# Minibinder design against the UPF0102 protein GXX51_04460

The target was GXX51_04460, a bacterial protein of the UPF0102 family. Its site combined a helical surface, bearing arginines and nonpolar side chains, with a neighbouring strand and the end of the chain. All structures here were modelled, so every effect on binding is a prediction rather than a measurement.

Target sequence: MTASSKNLGAQGEELAARYLSACGYVILERNYRSPGGEIDIIAQDGAATCFIEVKTRRSLAYGQPGEHITREKRRRIIRSAISYLSKRGAAAATRACRFDVVYVIFDGATPGDEPRIELVRNAFTL

Starting binder: DLNSPKVLKIIKDGSDKLLRMRRSKKYDLDKFIAEFDKVMNQIEEQAAEEGISPADTSAYLSIFTPAALAIAAQ

This is the structural model for those sequences.
């Protein structure tokens, strides 16, 4: 669960970033860290600044830990979003903002199988 | 059709409270974030009580969230 899960998560994040770029998002930051919080990807989708969490899964059969965003996790995401916007000034803060989730699902049997990627817009409270 | 008077009032009152908190001499970011999250929960709970769809609930949150972030980033 340790190194293997960490490697899968890093692979999932890279795939998510490439998927978002292919969808027309412009990646602004990856692995944004602030005191008390982090955001996996910050990207522009048209006029909207999107704060994006990447969730890597091996299956969609049942909910996994994190299928429900905990209140503590949501607060950490909000904290990092505030940090990001404060550094960019009031003009950046007046633009549309959105919270999205990208699911990266590895459900193939062979090495190198392409995972399924699902983008859910406005997913902050799924 | 985002016209629930109760949900809109939660958004207005929550935004007003966040603004007062942001401008307080005793501003505390952790308490601000907790209130931000609390207002989001209130929107979700009220929407569920009225049978409002998940899509419309997300749309209400999309009204509140940028306003709250703008207050925080002042």
């Amino acid at each position: 669960m340790t190194a293997s899960s960490k490697n899968l998560g890093a692979q999932g994040e890279e795939l998510a970033a490439r998927y978002l770029s292919a969808c027309g998002y412009v990646i602004l930051e990856r692995n944004y860290r602030s005191p008390g919080g982090e955001i996996d990807i910050i990207a522009q989708d048209g006029a909207a600044t999107c704060f994006i969490e990447v969730k890597t899964r091996r299956s969609l059969a049942y909910g996994q830990p994190g299928e429900h965003i905990t209140r503590e996790k949501r607060r950490r995401i909000i904290r990092s979003a505030i940090s990001y916007l404060s550094k960019r000034g009031a003009a950046a803060a007046t633009r549309a903002c959105r919270f999205d989730v990208v699911y990266v699902i590895f459900d193939g049997a062979t090495p190198g199988d392409e995972p399924r990627i699902e983008l859910v817009r406005n997913a902050f409270t799924l | 059709d985002l016209n629930s008077p109760k949900v809109l009032k939660i958004i207005k009152d929550g935004s007003d409270k966040l603004l007062r908190m942001r401008r307080s001499k005793k501003y505390d970011l952790d308490k601000f974030i907790a209130e931000f999250d609390k207002v989001m929960n209130q929107i979700e709970e009220q929407a569920a009580e009225e049978g409002i769809s998940p899509a419309d609930t997300s749309a209400y949150l999309s009204i509140f969230t940028p306003a709250a972030l703008a207050i925080a980033a002042q």

The 74-residue binder met the site with helices 2 and 3. Each round was compared with the baseline, the best design up to that point. Changed residues always belong to the binder.

## 1. Ser58→Glu/Ala70→Gly

In helix 3, Ser58 hydrogen-bonded to the backbone of target Asn122, and Ala70 rested on target Ala93. The variant ranked far lower and could not be placed reliably. Glycine may have loosened the helix, or glutamate may have suited the backbone contact poorly.

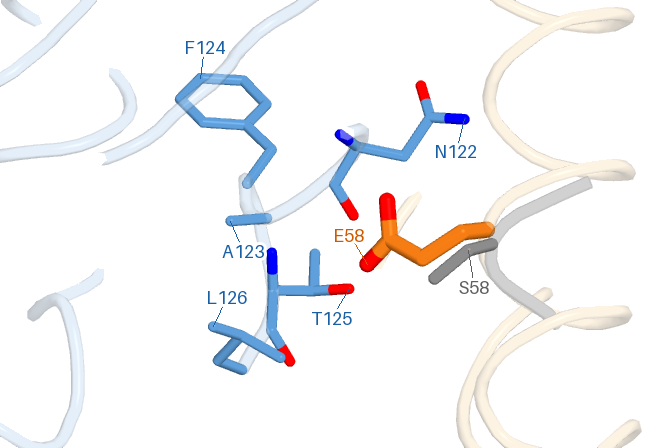
Ser58→Glu overlaid on the baseline pose near target Asn122 and Thr125, with the old side chain gray, the new one orange and target residues blue. Here and below, any dashes link polar atoms that lie close in one sampled model; the text counts only contacts that most of the models share.

## 2. Leu29→Tyr/Phe32→Gly

Both original helix 2 residues lay against target Ile82. The ranking stayed about level. In a different pose, Tyr29 leaned on target Lys87 and Gly32 had no lasting contact, so the rearrangement may have offset the lost packing.

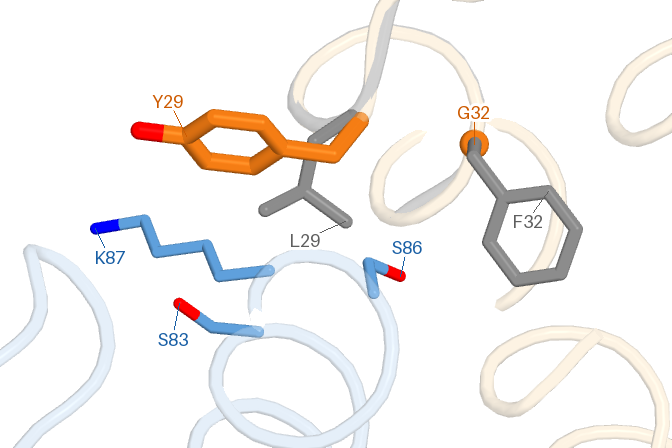
Leu29→Tyr/Phe32→Gly near target Ser83, Ser86 and Lys87, with the old binder overlaid on the new pose.

## 3. Ala34→Asp/Leu61→His

Ala34 in helix 2 had no regular partner, while Leu61 in helix 3 touched target Thr125. Predicted binding was essentially unchanged. Asp34 formed a salt bridge with target Arg75 and His61 met target Phe124, but losses elsewhere, including Leu29 against target Ile82, perhaps cancelled the gains.

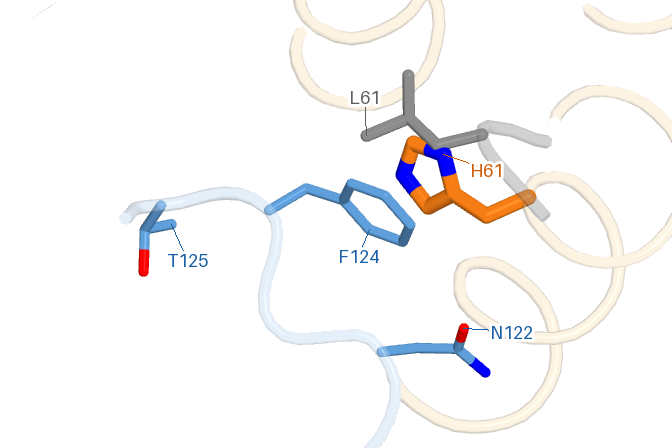
Leu61→His beside target Asn122, Phe124 and Thr125.

## 4. Asp37→Ile/Leu69→Glu

Asp37 in helix 2 paired with target Arg74 and lay against Arg75. Leu69 in helix 3 sat on target Leu85, Cys97 and Phe99. These changes were predicted to diminish binding severely, and no dependable pose emerged. Removing a salt bridge and pushing a charge into a nonpolar patch were both plausible causes.

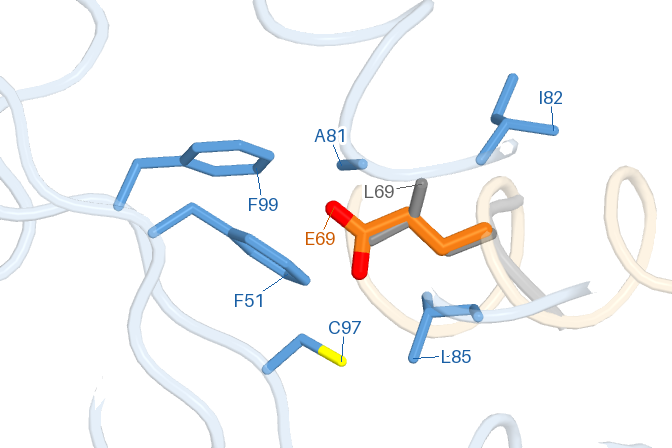
Leu69→Glu overlaid on the baseline pose among target Leu85, Cys97 and Phe99.

## 5. Asn41→Gln/Ser58→Gln

Asn41 in helix 2 hydrogen-bonded to target Arg71 and Arg74, and Ser58 to the target's Asn122 backbone. The variant ranked alongside the baseline. Gln41 retained the Arg71 bond, while Gln58 kept the backbone bond and added one to target Thr125. Length alone therefore seemed no obstacle at position 58.

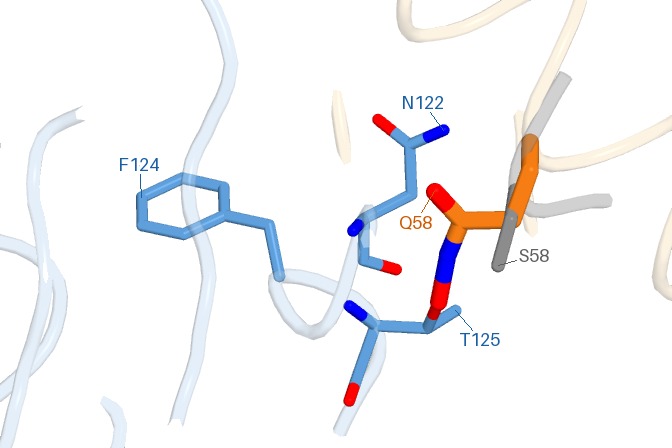
Ser58→Gln beside target Asn122, Phe124 and Thr125.

## 6. Leu69→Asp/Ala73→Asp

Leu69 and Ala73, a turn apart in helix 3, both touched target Leu85. The ranking fell steeply, with the binder's position left uncertain. Carboxylates are costly to strip of water, and this nonpolar surface probably offered little in return.

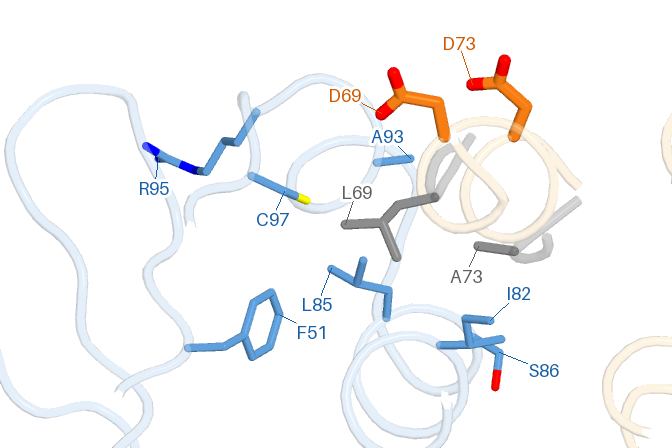
Leu69→Asp/Ala73→Asp near target Ile82, Leu85 and Cys97.

## 7. Ile33→Val/Asp37→Arg

Ile33 in helix 2 nestled among target Arg75, Ile78, Arg79 and Ile82, next to Asp37's salt bridge with Arg74. This pair ranked far lower and gave no trustworthy pose. Arg37 was likely repelled by the target's arginines, though the shorter valine may also have cost packing.

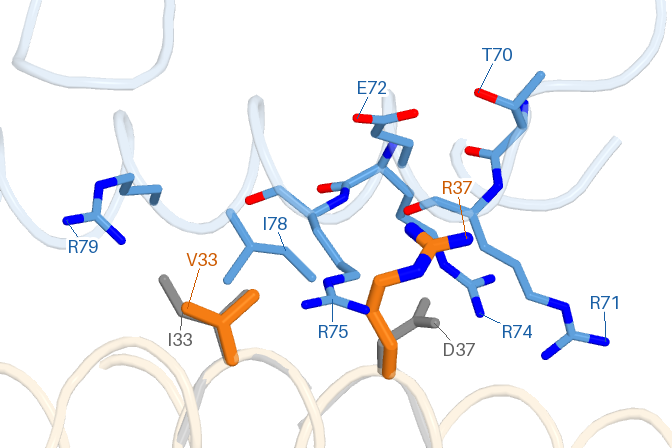
Ile33→Val/Asp37→Arg overlaid on the baseline pose near target Arg74, Arg75 and Ile78.

## 8. Asp30→Glu/Asn41→Phe

Asp30 in helix 2 formed a salt bridge with target Arg79, and Asn41 bonded to target Arg71 and Arg74. The ranking hardly moved. Glu30 preserved the bridge, Phe41 lay against Arg71, and binder Asp37 also paired with that arginine. Asn41's hydrogen bonds appeared replaceable.

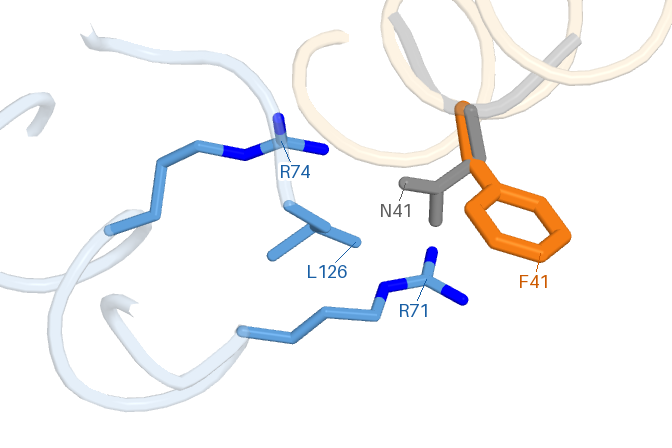
Asn41→Phe beside target Arg71 and Arg74.

## 9. Asp30→Ser/Leu69→His

Asp30 held target Arg79, while Leu69 covered the nonpolar patch around target Cys97. The result was roughly a tie. The pose shifted and Ser30 had no steady partner. His69 packed among target Ile78, Ala81, Ile82, Leu85 and Cys97 and hydrogen-bonded to the Ile78 backbone. Unlike the acids, histidine can be neutral, which may explain its tolerance here.

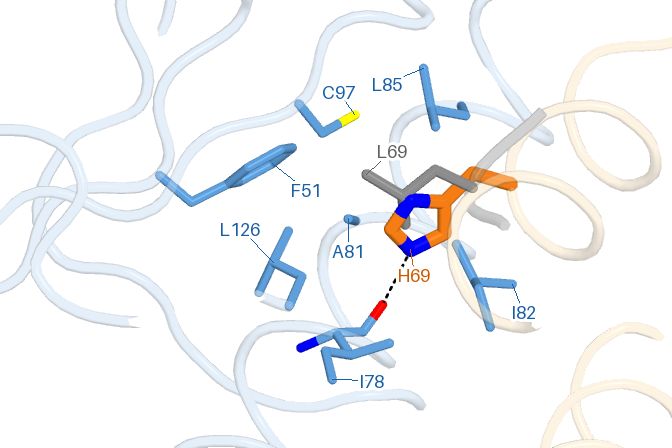
Leu69→His among target Ile78, Ile82, Leu85 and Cys97.

## 10. Asp30→Pro/Pro66→Phe

Asp30 paired with target Arg79, and Pro66 in helix 3 only grazed target Ala93 and Cys97. The changes were predicted to boost binding greatly, and both entered the baseline.

Phe66 settled on target Cys97 and Phe99, while Pro30 made no lasting contact. The pose shifted: binder Tyr27 hydrogen-bonded to target Ser86, Leu29 moved from target Ile82 to Ser83, and Asp37 left target Arg74. Phenylalanine plausibly filled nonpolar space and relieved a proline's strain on helix 3. Proline at 30 may have suited the start of helix 2, and neither change was tested alone.

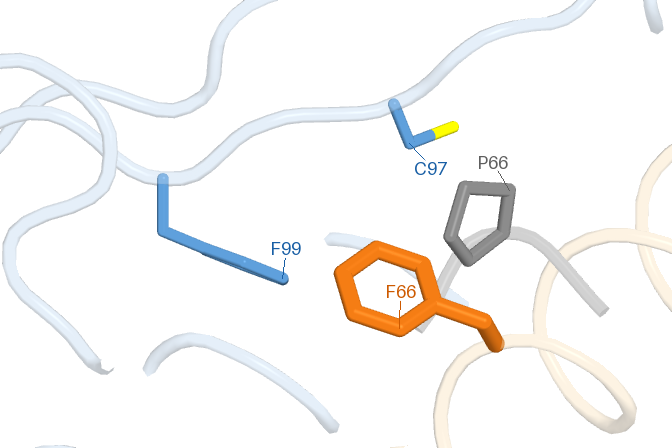
Pro66→Phe against target Cys97 and Phe99.

## 11. Phe36→Ile/Ala73→Met

Phe36 in helix 2 covered target Ile78 and Ile82. Ala73 touched target Leu85 and shared a backbone hydrogen bond with Ala90. The variant ranked lower. Ile36 reached only Ile82, and although Met73 contacted target Leu85, Ala90 and Cys97, binder Phe66 lost Cys97 and Phe99. The methionine may have crowded helix 3 out of position.

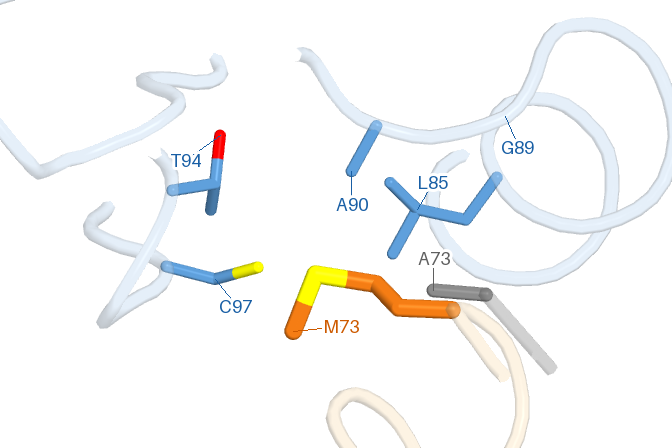
Ala73→Met near target Leu85, Ala90 and Cys97.

## 12. Glu44→Met/Leu69→Phe

Glu44 in helix 2 bridged target Arg71 and Arg75, while Leu69 lay among target Ala81, Ile82, Leu85, Cys97 and Phe99. No clear difference in rank followed. Met44 merely brushed the arginines, and Phe69 kept leucine's partners while adding target Ile78. Either the salt bridges mattered little or the extra packing compensated.

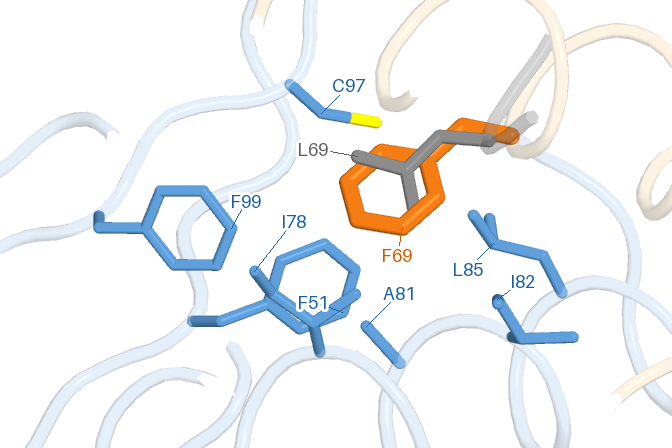
Leu69→Phe among target Ile78, Ile82, Leu85 and Phe99.

## 13. Phe36→Tyr/Pro54→Gly

Phe36 rested on target Ile78 and Ile82, whereas Pro54 in helix 3 had no regular partner. Predicted binding held steady. Tyr36 kept the same contacts, presumably because the ring was preserved, and Gly54 stayed uninvolved.

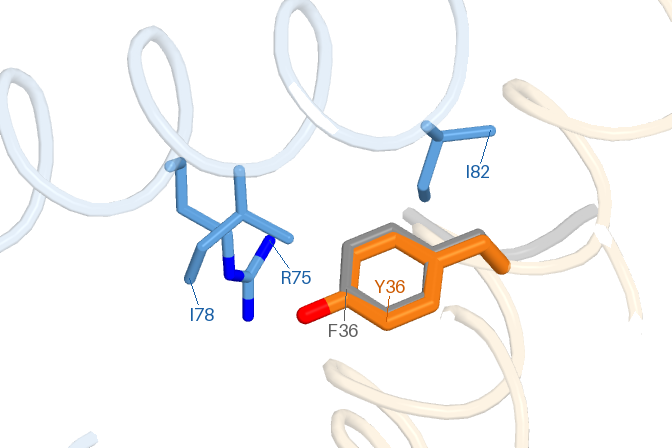
Phe36→Tyr beside target Arg75, Ile78 and Ile82.

## 14. Asp1→Ser/Ser62→Leu

Neither Asp1, at the binder's tip, nor Ser62 in helix 3 consistently touched the target in this baseline. The variant ranked higher, and both changes were carried forward. Leu62 packed against target Phe124 and Thr125, while Ser1 remained free. Extending the nonpolar face of helix 3 was the likelier cause, though the changes were not separated.

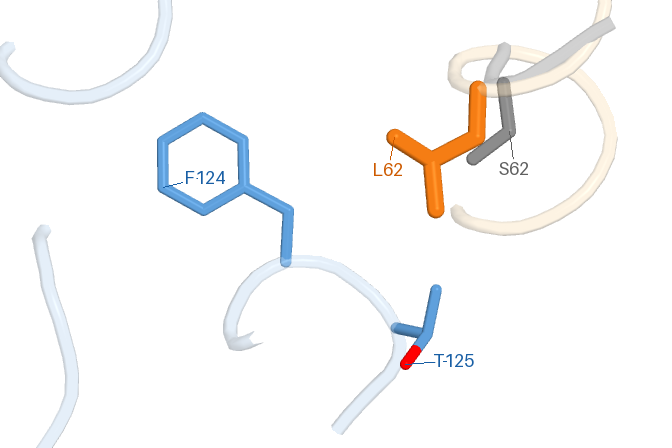
Ser62→Leu against target Phe124 and Thr125.

## 15. Leu69→Lys/Ala73→Tyr

Leu69 occupied the nonpolar patch, and Ala73 fitted against target Leu85, Ala92 and Ala93. Predicted binding diminished sharply, and the model found no convincing pose. A positive charge at 69 seemed as unwelcome as a negative one, and tyrosine may have been too large at 73.

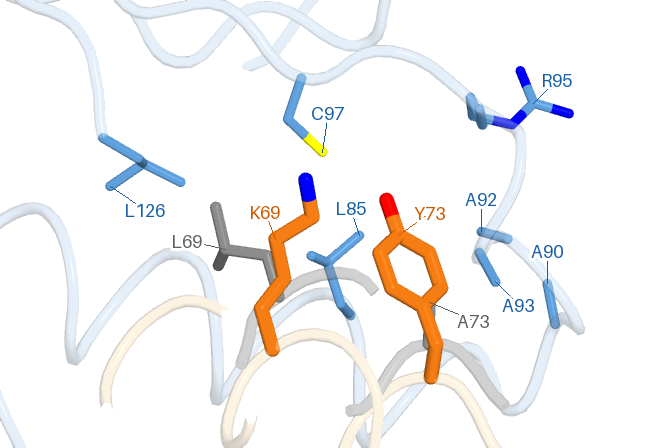
Leu69→Lys/Ala73→Tyr near target Leu85, Ala93 and Cys97.

## 16. Ala72→His/Gln74→Val

Ala72 in helix 3 touched target Ile82, and the terminal Gln74 skimmed target Gly89, Ala90 and Ala93. The pair ranked far below the baseline. In a shifted pose, His72 met target Ala96 and the Cys97 backbone, while Val74 reached target Ala48, Ala96 and Asn122. Binder Ile33, Asp37 and Phe66 each lost a contact, perhaps because histidine could not fit where alanine had.

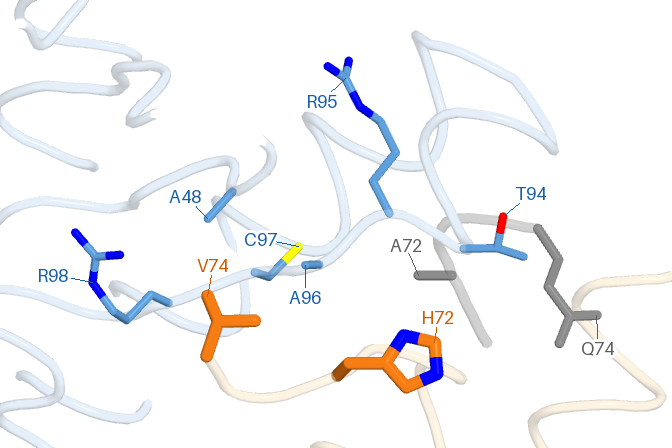
Ala72→His/Gln74→Val near target Ala48, Ala96 and Cys97, with the old binder overlaid on the new pose.

## 17. Met40→Glu/Leu69→Trp

Met40 in helix 2 lay along target Arg75, and Leu69 filled the patch beside target Leu85. The variant ranked lower. Glu40 paired with Arg75, but binder Glu44 lost that partner. Trp69 reached target Phe51 and Phe124 and bonded to the Ile78 backbone, while binder Leu62 lost Thr125 and Phe66 lost Cys97. The new side chains apparently gained contacts at their neighbours' expense.

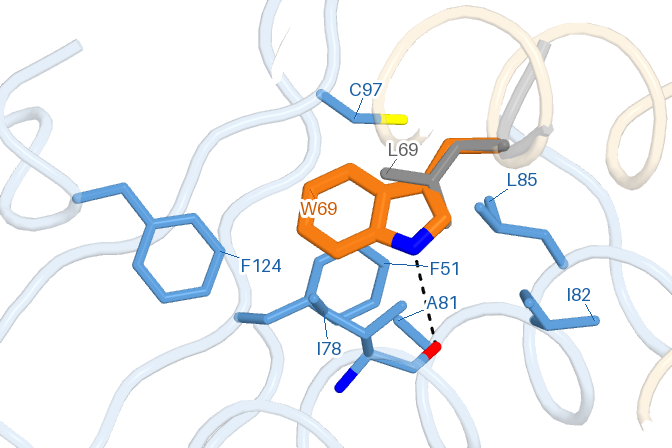
Leu69→Trp among target Phe51, Ile78, Leu85 and Phe124.

## 18. Met40→Phe/Ala73→Phe

Met40 touched target Arg75, and Ala73 sat against target Leu85, Ala92 and Ala93. A large drop in rank followed. Phe40 added target Leu126, and Phe73 contacted target Leu85, Thr94 and Arg95. Binder Ile33, Asn41 and Leu62 all gave up contacts, suggesting that the added bulk disturbed the fit of both helices.

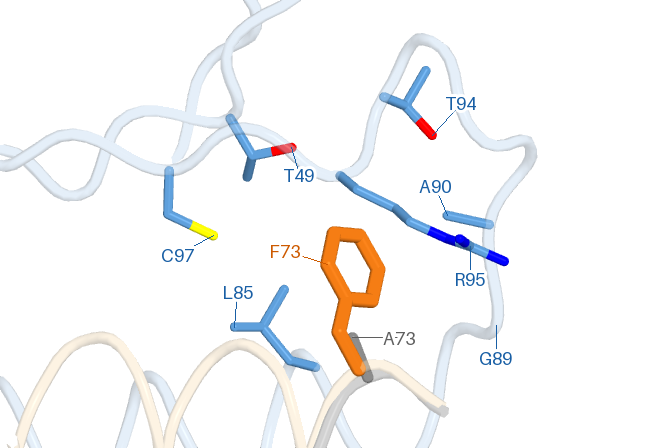
Ala73→Phe near target Leu85, Thr94 and Arg95.

## 19. Leu29→Met/Asp37→Asn

Leu29 rested on target Ser83, and Asp37 formed salt bridges with target Arg75 and Arg79. The changes were predicted to diminish binding. Met29 kept its contact, but Asn37 scarcely reached either arginine. Since asparagine resembles aspartate in shape, the missing charge was the probable cause.

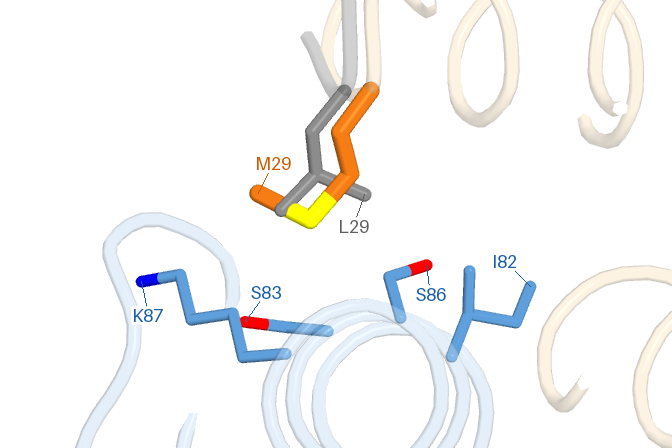
Leu29→Met beside target Ile82, Ser83 and Ser86.

## The resulting design

The best design came from round 14 and carried Asp1→Ser/Asp30→Pro/Ser62→Leu/Pro66→Phe. It ranked far higher than the start, with a confidently predicted interface.

Final binder: SLNSPKVLKIIKDGSDKLLRMRRSKKYDLPKFIAEFDKVMNQIEEQAAEEGISPADTSAYLLIFTFAALAIAAQ

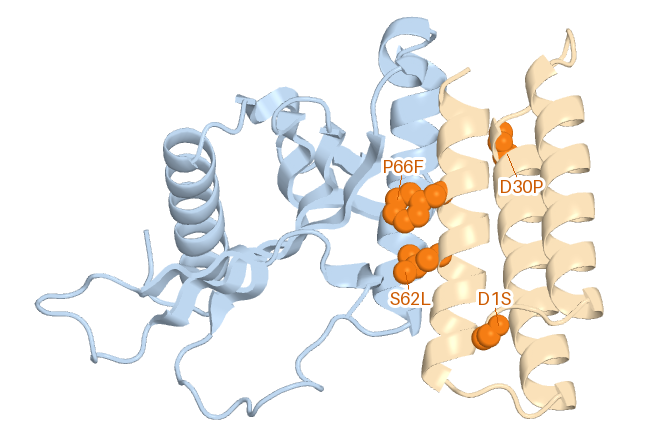
The final complex, with the target pale blue, the binder pale orange and side chains that differ from the start shown as orange spheres.

## What the predictions favored

The predictions favored a continuous nonpolar face on binder helix 3: Leu62 on target Phe124 and Thr125, Phe66 on Cys97 and Phe99, and Leu69 between the target's helix and strand. Position 69 tolerated phenylalanine or histidine, whereas variants with aspartate, glutamate, lysine or tryptophan there ranked lower. Alanine was preferred at binder positions 72 and 73, where every larger replacement belonged to a lower-ranked variant.

On binder helix 2, the favored arrangement put Phe32, Ile33 and an aromatic residue at 36 around target Ile78 and Ile82, with Asp37 facing target Arg75 and Arg79. Every variant lacking that acid ranked lower, while binder positions 30, 41 and 44 were more forgiving.

Because changes came in pairs, these individual preferences remained inferences. Overall, the predictions disfavored charge in the nonpolar patch, bulk at the end of helix 3, and new contacts that displaced existing ones.